The starting design is a nanobody of 122 residues, modeled against the bacterial enzyme 2-amino-4-hydroxy-6-hydroxymethyldihydropteridine pyrophosphokinase.

Target: MTEIAYIGIGSNVGQPLENCLSAIRLLGEMQGCRIDGRSGFYRTEPVGVEGQEWYVNAAVAITTERSPQHLLEGLLALEKKMGRVRKEKWGPRIIDLDLLIHGKRIIEEEGLIVPHPRMHERRFVLVPMADLAPTLVHPVYGKRMIDLLGACHDNGQDVIPLEEE

Starting design: QVQLVESGGGLVQAGASLRLSCAASGSLLDSDFYAMGWYRQAPGKQRELVAAIWSVDSETNYADSVKGRFTISRDRAKNMVYLQMNSLKPEDTAVYYCNFEAFLPYGDYESWGQGTQVTVSS

Backbone model:
């Protein structure tokens, strides 16, 4: 069965924009998945960690034949693949991929919660999501992405479009 | 699981070329992201990476000692990986092992072939 899933993407290591672009390309290479669209890219102020580099964040819509569990497995493998350095089995994590929404599914299992349990509190998620899919209804809260963004508490975190697009 | 079968080893003179082949079969070949490659082990030494190639985007890694002389490639349709070894040196003498590694949510999977001997004489 085919559904549309939404993936949050972030990086603040090395070349964050290039990391996000690479992750999007690799998402489209996962079996049973194709890219439907993406948000613009945003620079976001890190929260709670002084001196940390700013993030680049985006959101991506994919058409997928995968269950939420199988899709999450692919996302985790992608994060590991991107974190590997040429000659080593592992390297620093350079990309964060979050499964935000998978069709209208609501899942609360150990290791898998869909819709993402914190997305409604995170401007760095909601700004790209409102860019990408402003009228998408959150399956649990029954509100559109643009309305969730409008209700999201402003913690002073800047979420700024990257380059004038 | 993944089963690996190497071939193509042998005895050659310094400066010669050899091509190693690795045939892969098994269920984890459907994984999104895996690497296949070659390690080698000389007598009394630790097994070391020679070259690796990813299942996607054909990204490759090479040990410094073989860069410019060895080329890894693959045939995705046949699940084959090849190591073209040019300008062989006596220090390349080793048992060469094919390796498969996949990243799985609950633990990485790794598999090895039985090895093929490469001997390079002076």

Numbering is sequential along each chain rather than by an antibody scheme. Every structure and binding verdict here comes from computation, not experiment.

The binder's three CDR loops cover a helical surface and neighboring loops. Its F33 lies against target L26, M30, A77, L78 and K81, while its acidic residues form salt bridges with target R25, R66, K80, K81 and R84. Each candidate is built on the template, meaning the best design so far.

## Candidate 1

The edits are A35D, V56I and F103L. Binder A35 has no lasting contact, V56 touches target L26 and E29, and F103 meets target A77, K80, K81 and R84. The predicted binding call is a gain, so this becomes the template.

D35 forms salt bridges with target R84 and K87, I56 touches E29 and M30, and L103 meets K80, K81 and W90. An acid beside basic residues plausibly helps, though no edit is isolated.

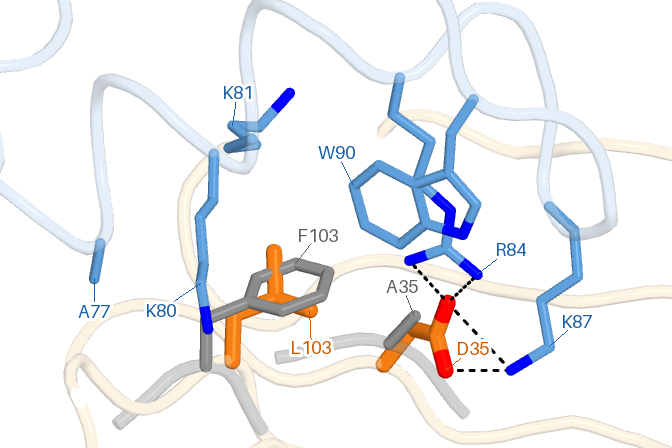
F103L and A35D near target K80, R84, K87 and W90, with old side chains gray, new ones orange and target residues blue. These views use one predicted model apiece and draw its polar contacts as dashes; the discussion ignores those that don't recur across predictions.

## Candidate 2

D35W replaces the acid paired with target R84 and K87, and P105S replaces a proline resting on target E73 and L76. The modeled complex suggests looser binding, and the template stays.

No reliable pose emerges. Losing either the charge or proline's rigid ring could be responsible.

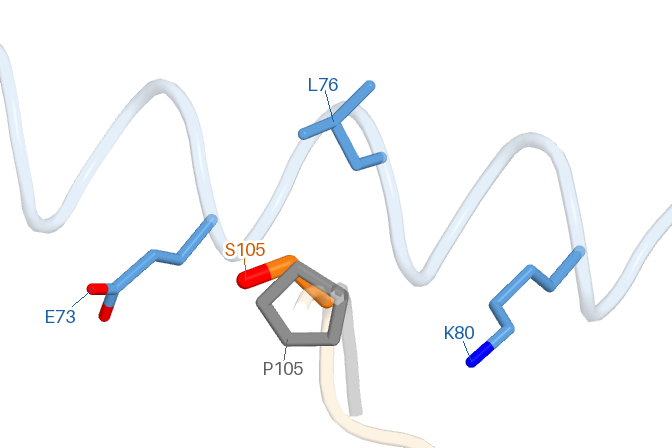
P105S beside target E73, L76 and K80.

## Candidate 3

This candidate combines D32L and L104F. Binder D32 touches target M30 and pairs with R66, while L104's backbone hydrogen-bonds to target K80. For this pair, the prediction is much looser binding, so neither is kept.

The binder's placement is uncertain. Leucine cannot form a salt bridge with R66, which may explain part of the loss.

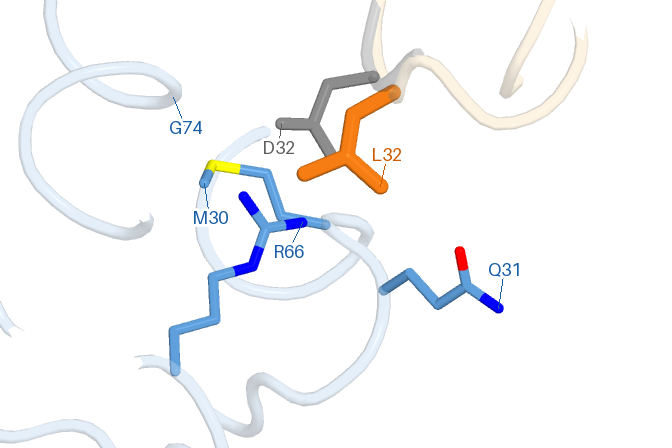
D32L, overlaid on the earlier pose, near target M30, Q31 and R66.

## Candidate 4

E101D shortens the acid paired with target R84 and K87, and A102L enlarges a residue without a consistent contact. Against the target, this variant is predicted to perform far better, and it becomes the template.

D101 keeps both salt bridges, L102 finds no regular partner, and binder D57 now touches target L26. These contacts hardly explain so large a gain, though a better-organized CDR3 might.

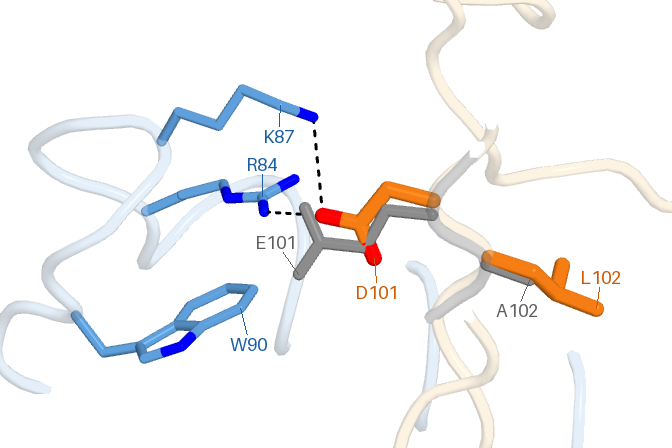
E101D and A102L with target R84, K87 and W90.

## Candidate 5

The edits are D32Y, N61D and Y106L. Binder D32 engages target M30, R66 and the Q31 backbone, N61 grazes target K87, and Y106 has no regular partner. The model predicts a much weaker interface, and the template stands.

No dependable pose results. Removing the acid beside R66 is again a suspect.

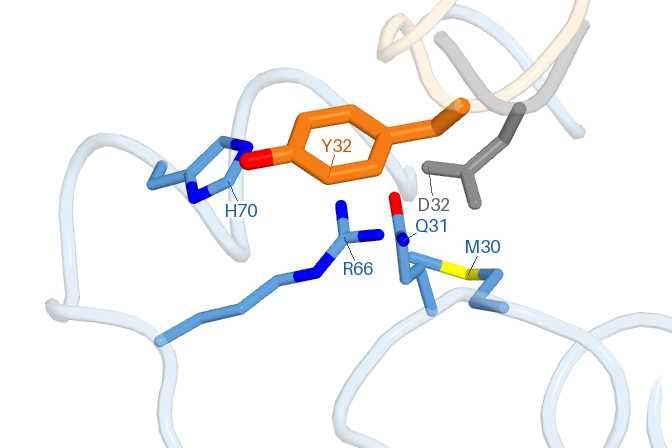
D32Y, overlaid on the earlier pose, near target M30, Q31 and R66.

## Candidate 6

P105A removes the ring touching target E73 and L76, and Y106D changes a residue with no lasting contact. The computed result is weaker binding, so both are dropped.

A105 keeps target L76 but loses E73, and D106 gains no partner. Proline may offer a fit and stiffness that alanine lacks.

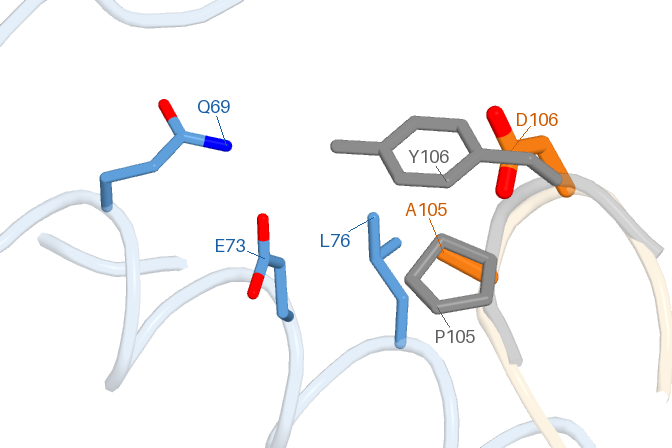
P105A and Y106D near target Q69, E73 and L76.

## Candidate 7

W54Y changes the ring lying against target K81 and R84, and L103Q changes the leucine meeting target K80, K81 and W90. The predicted call is a large loss, leaving the template unchanged.

The pose is unresolved. Both edits reduce nonpolar surface that probably covers the carbon stems of the target's basic side chains.

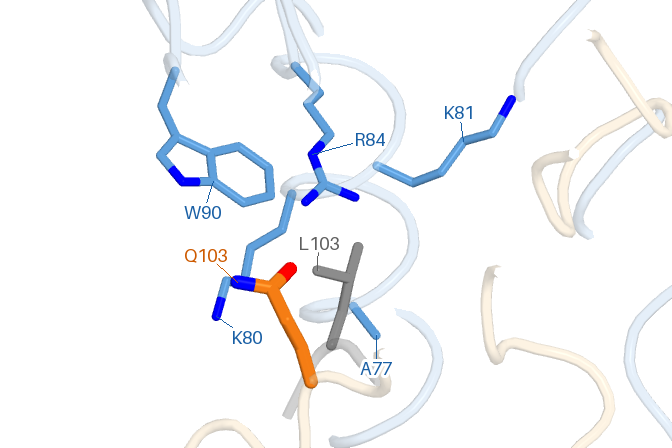
L103Q, overlaid on the earlier pose, among target K80, K81 and W90.

## Candidate 8

D32R reverses the charge facing target R66, and P105A again alters the contact with target E73 and L76. Modeling suggests far looser binding, and neither edit is retained.

No trustworthy pose is found. P105A accompanied a smaller loss in candidate 6, so repulsion between binder R32 and target R66 may add to the damage.

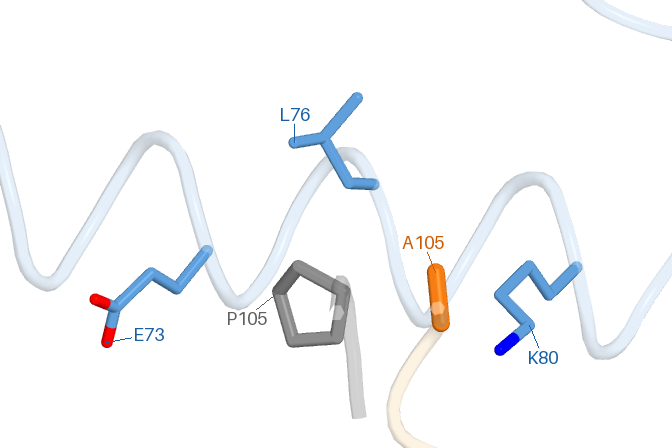
P105A, overlaid on the earlier pose, beside target E73 and L76.

## Candidate 9

Here the edits are D32T, A52R and Y106F. Binder D32 meets target M30, Q31 and R66, A52 brushes target K87, and Y106 lacks a consistent contact. This binder is expected to bind much more loosely, so the template holds.

Its position is uncertain. Threonine lacks the charge to pair with target R66, and the new arginine may repel K87.

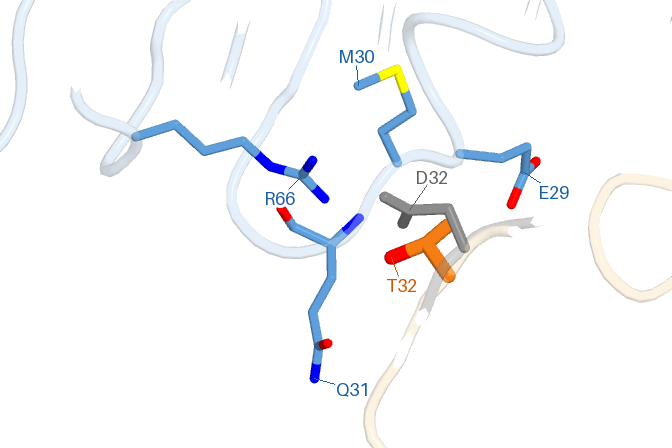
D32T, overlaid on the earlier pose, near target M30, Q31 and R66.

## Candidate 10

A52V enlarges the residue just reaching target K87, and Y106R puts a charge where there is no regular contact. The variant is predicted to perform far worse and is set aside.

There is no reliable pose, and the old contacts explain little. Crowding at position 52 or added positive charge near a basic surface is possible.

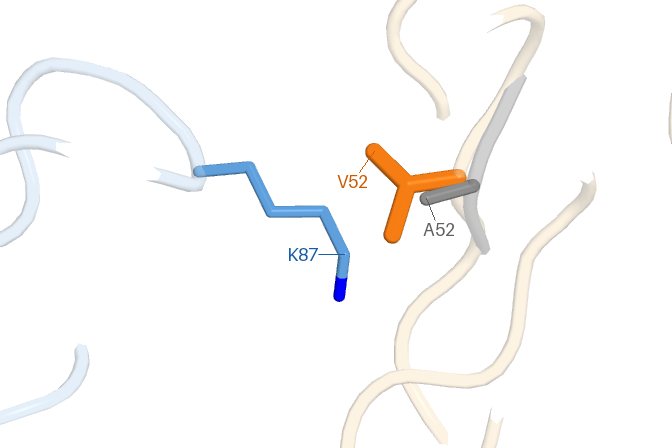
A52V, overlaid on the earlier pose, beside target K87.

## Candidate 11

The edits are D57G, L103V and P105D. Binder D57 touches target L26 and pairs with K81, L103 meets target K80, K81 and W90, and P105 rests on target E73 and L76. The model indicates a greatly weakened interface, and the template remains.

No pose is convincing. A lost salt bridge, shorter hydrophobic reach and an acid beside target E73 could each contribute.

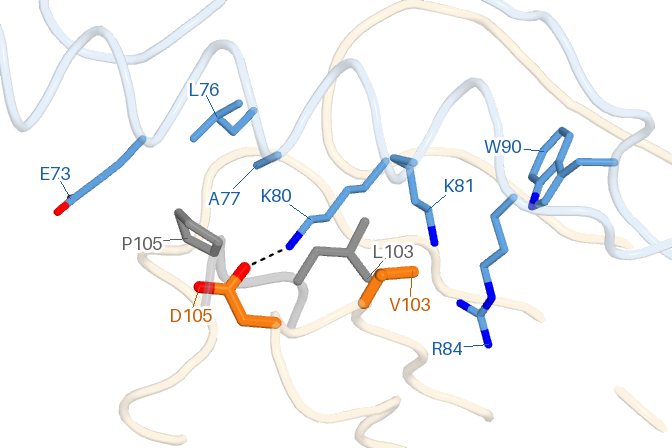
L103V and P105D near target E73, L76, K80 and W90.

## Candidate 12

I56E changes a residue touching target L26 and E29, and P105L changes the proline against target E73 and L76. Computed binding is much weaker, so both are discarded.

The placement is unclear. Glutamate may repel target E29, while leucine, though nonpolar, cannot restrain the backbone as proline does.

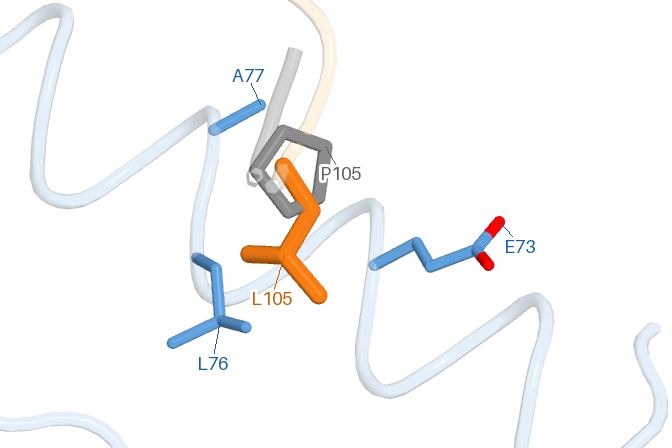
P105L, overlaid on the earlier pose, near target E73, L76 and A77.

## Candidate 13

S31E and S55I alter binder serines that have no lasting target contact. The predicted binding call is a gain, making this the template.

The backbones of binder E31 and D30 now hydrogen-bond to target Q31, while I55 has no regular partner. CDR1 may sit better, but the credit cannot be divided between the edits.

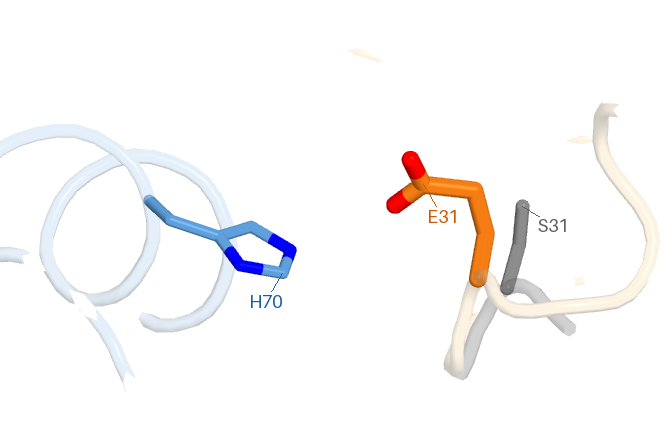
S31E with target H70.

## Candidate 14

L103Y replaces the leucine against target K80, K81 and W90, and L104F changes the residue whose backbone bonds to K80. The modeled complex points to looser binding, so the template is kept.

Y103 retains target K80 and W90 and hydrogen-bonds to R84 and K87, but leaves K81. F104 only grazes K80. Binder D101 loses its salt bridge to target R84, and N99 its hydrogen bond to K87. The new bonds seem to displace more useful ones.

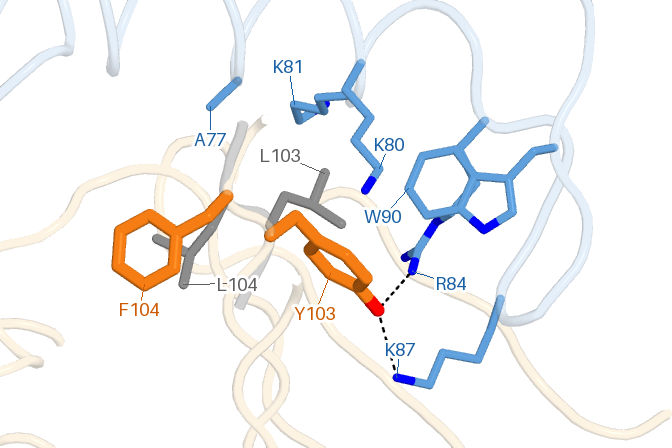
L103Y and L104F among target K80, K81, R84, K87 and W90.

## Candidate 15

The edits are D30L, N99M and D108W. Binder D30 bonds through its backbone to target Q31, N99 hydrogen-bonds to target K87, and D108 pairs with target K80. For this set, much looser binding is predicted, and none is adopted.

No secure pose appears. These hydrophobic replacements probably leave the target's lysines short of polar partners.

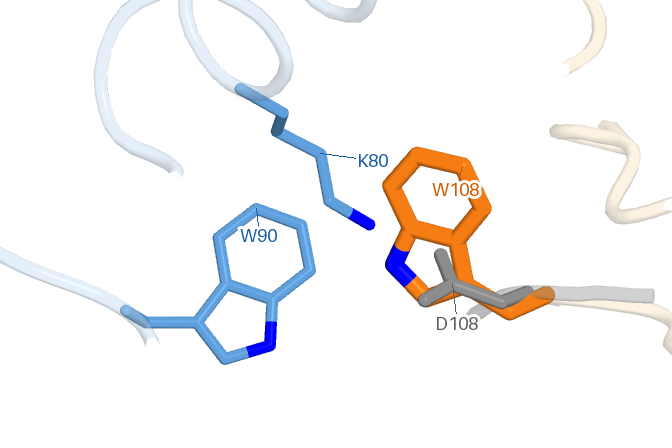
D108W, overlaid on the earlier pose, near target K80 and W90.

## Candidate 16

This candidate carries W54Y, N99D and L103I. Binder W54 covers target K81 and R84, N99 bonds to target K87, and L103 meets target K80, K81 and W90. It is predicted to perform far worse, so the template stays.

D99 forms a salt bridge with target K87, and I103 adds A77 to leucine's contacts. However, Y54 loses target R84, and binder Y39 loses a hydrogen bond to target E88. Tryptophan's broader ring may matter more than the added contacts.

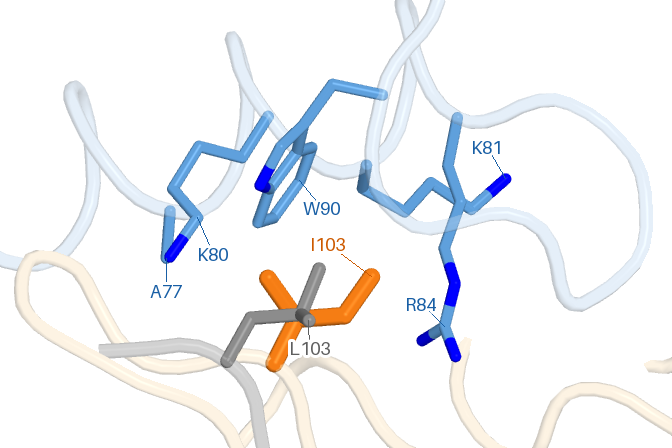
L103I among target A77, K80, K81 and W90.

## Candidate 17

The edits are F33T, W54D and E59A. Binder F33 contacts target M30, A77, L78 and K81, W54 covers target K81 and R84, and E59 pairs with K81. The model predicts a far weaker interface, and the edits are dropped.

The pose is undetermined. Stripping aromatic cover and a salt bridge from around target K81 is a likely cause.

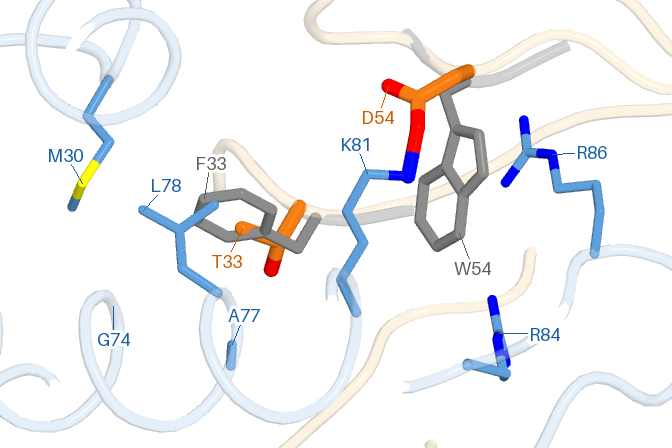
F33T and W54D near target M30, L78, K81 and R84.

## What the predictions favor

The best design overall is candidate 13, which carries S31E, A35D, S55I, V56I, E101D, A102L and F103L. Its predicted binding is far better than the start's, with moderate confidence in the modeled interface.

Final design: QVQLVESGGGLVQAGASLRLSCAASGSLLDEDFYDMGWYRQAPGKQRELVAAIWIIDSETNYADSVKGRFTISRDRAKNMVYLQMNSLKPEDTAVYYCNFDLLLPYGDYESWGQGTQVTVSS

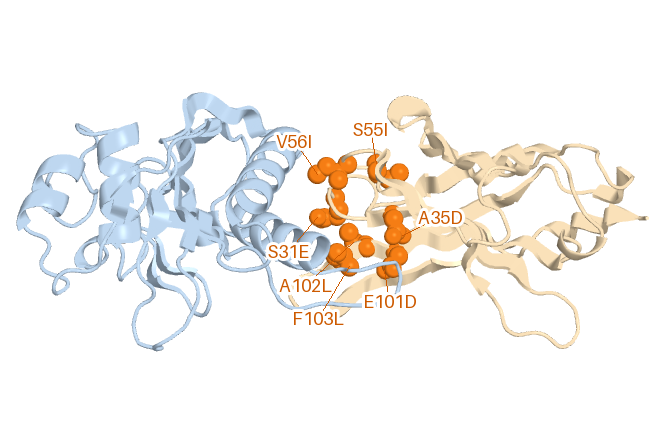
The final complex, with the target pale blue, the binder pale orange and side chains that differ from the start as orange spheres.

The predictions favor acids facing the target's basic residues: binder D32 at R66, D35 and D101 at R84 and K87, D57 and E59 at K81, and D108 at K80. Among these they favor nonpolar cover: binder F33 on target M30, A77 and L78, W54 on K81 and R84, I56 on L26 and M30, L103 on K80, K81 and W90, and P105 on E73 and L76. Backbone hydrogen bonds to target Q31 and K80 complete the fit.

They argue against removing those acids, adding positive charge, shrinking the aromatics, enlarging A52 or replacing L103 or P105. Because the edits always come in groups, these preferences are inferences about individual positions.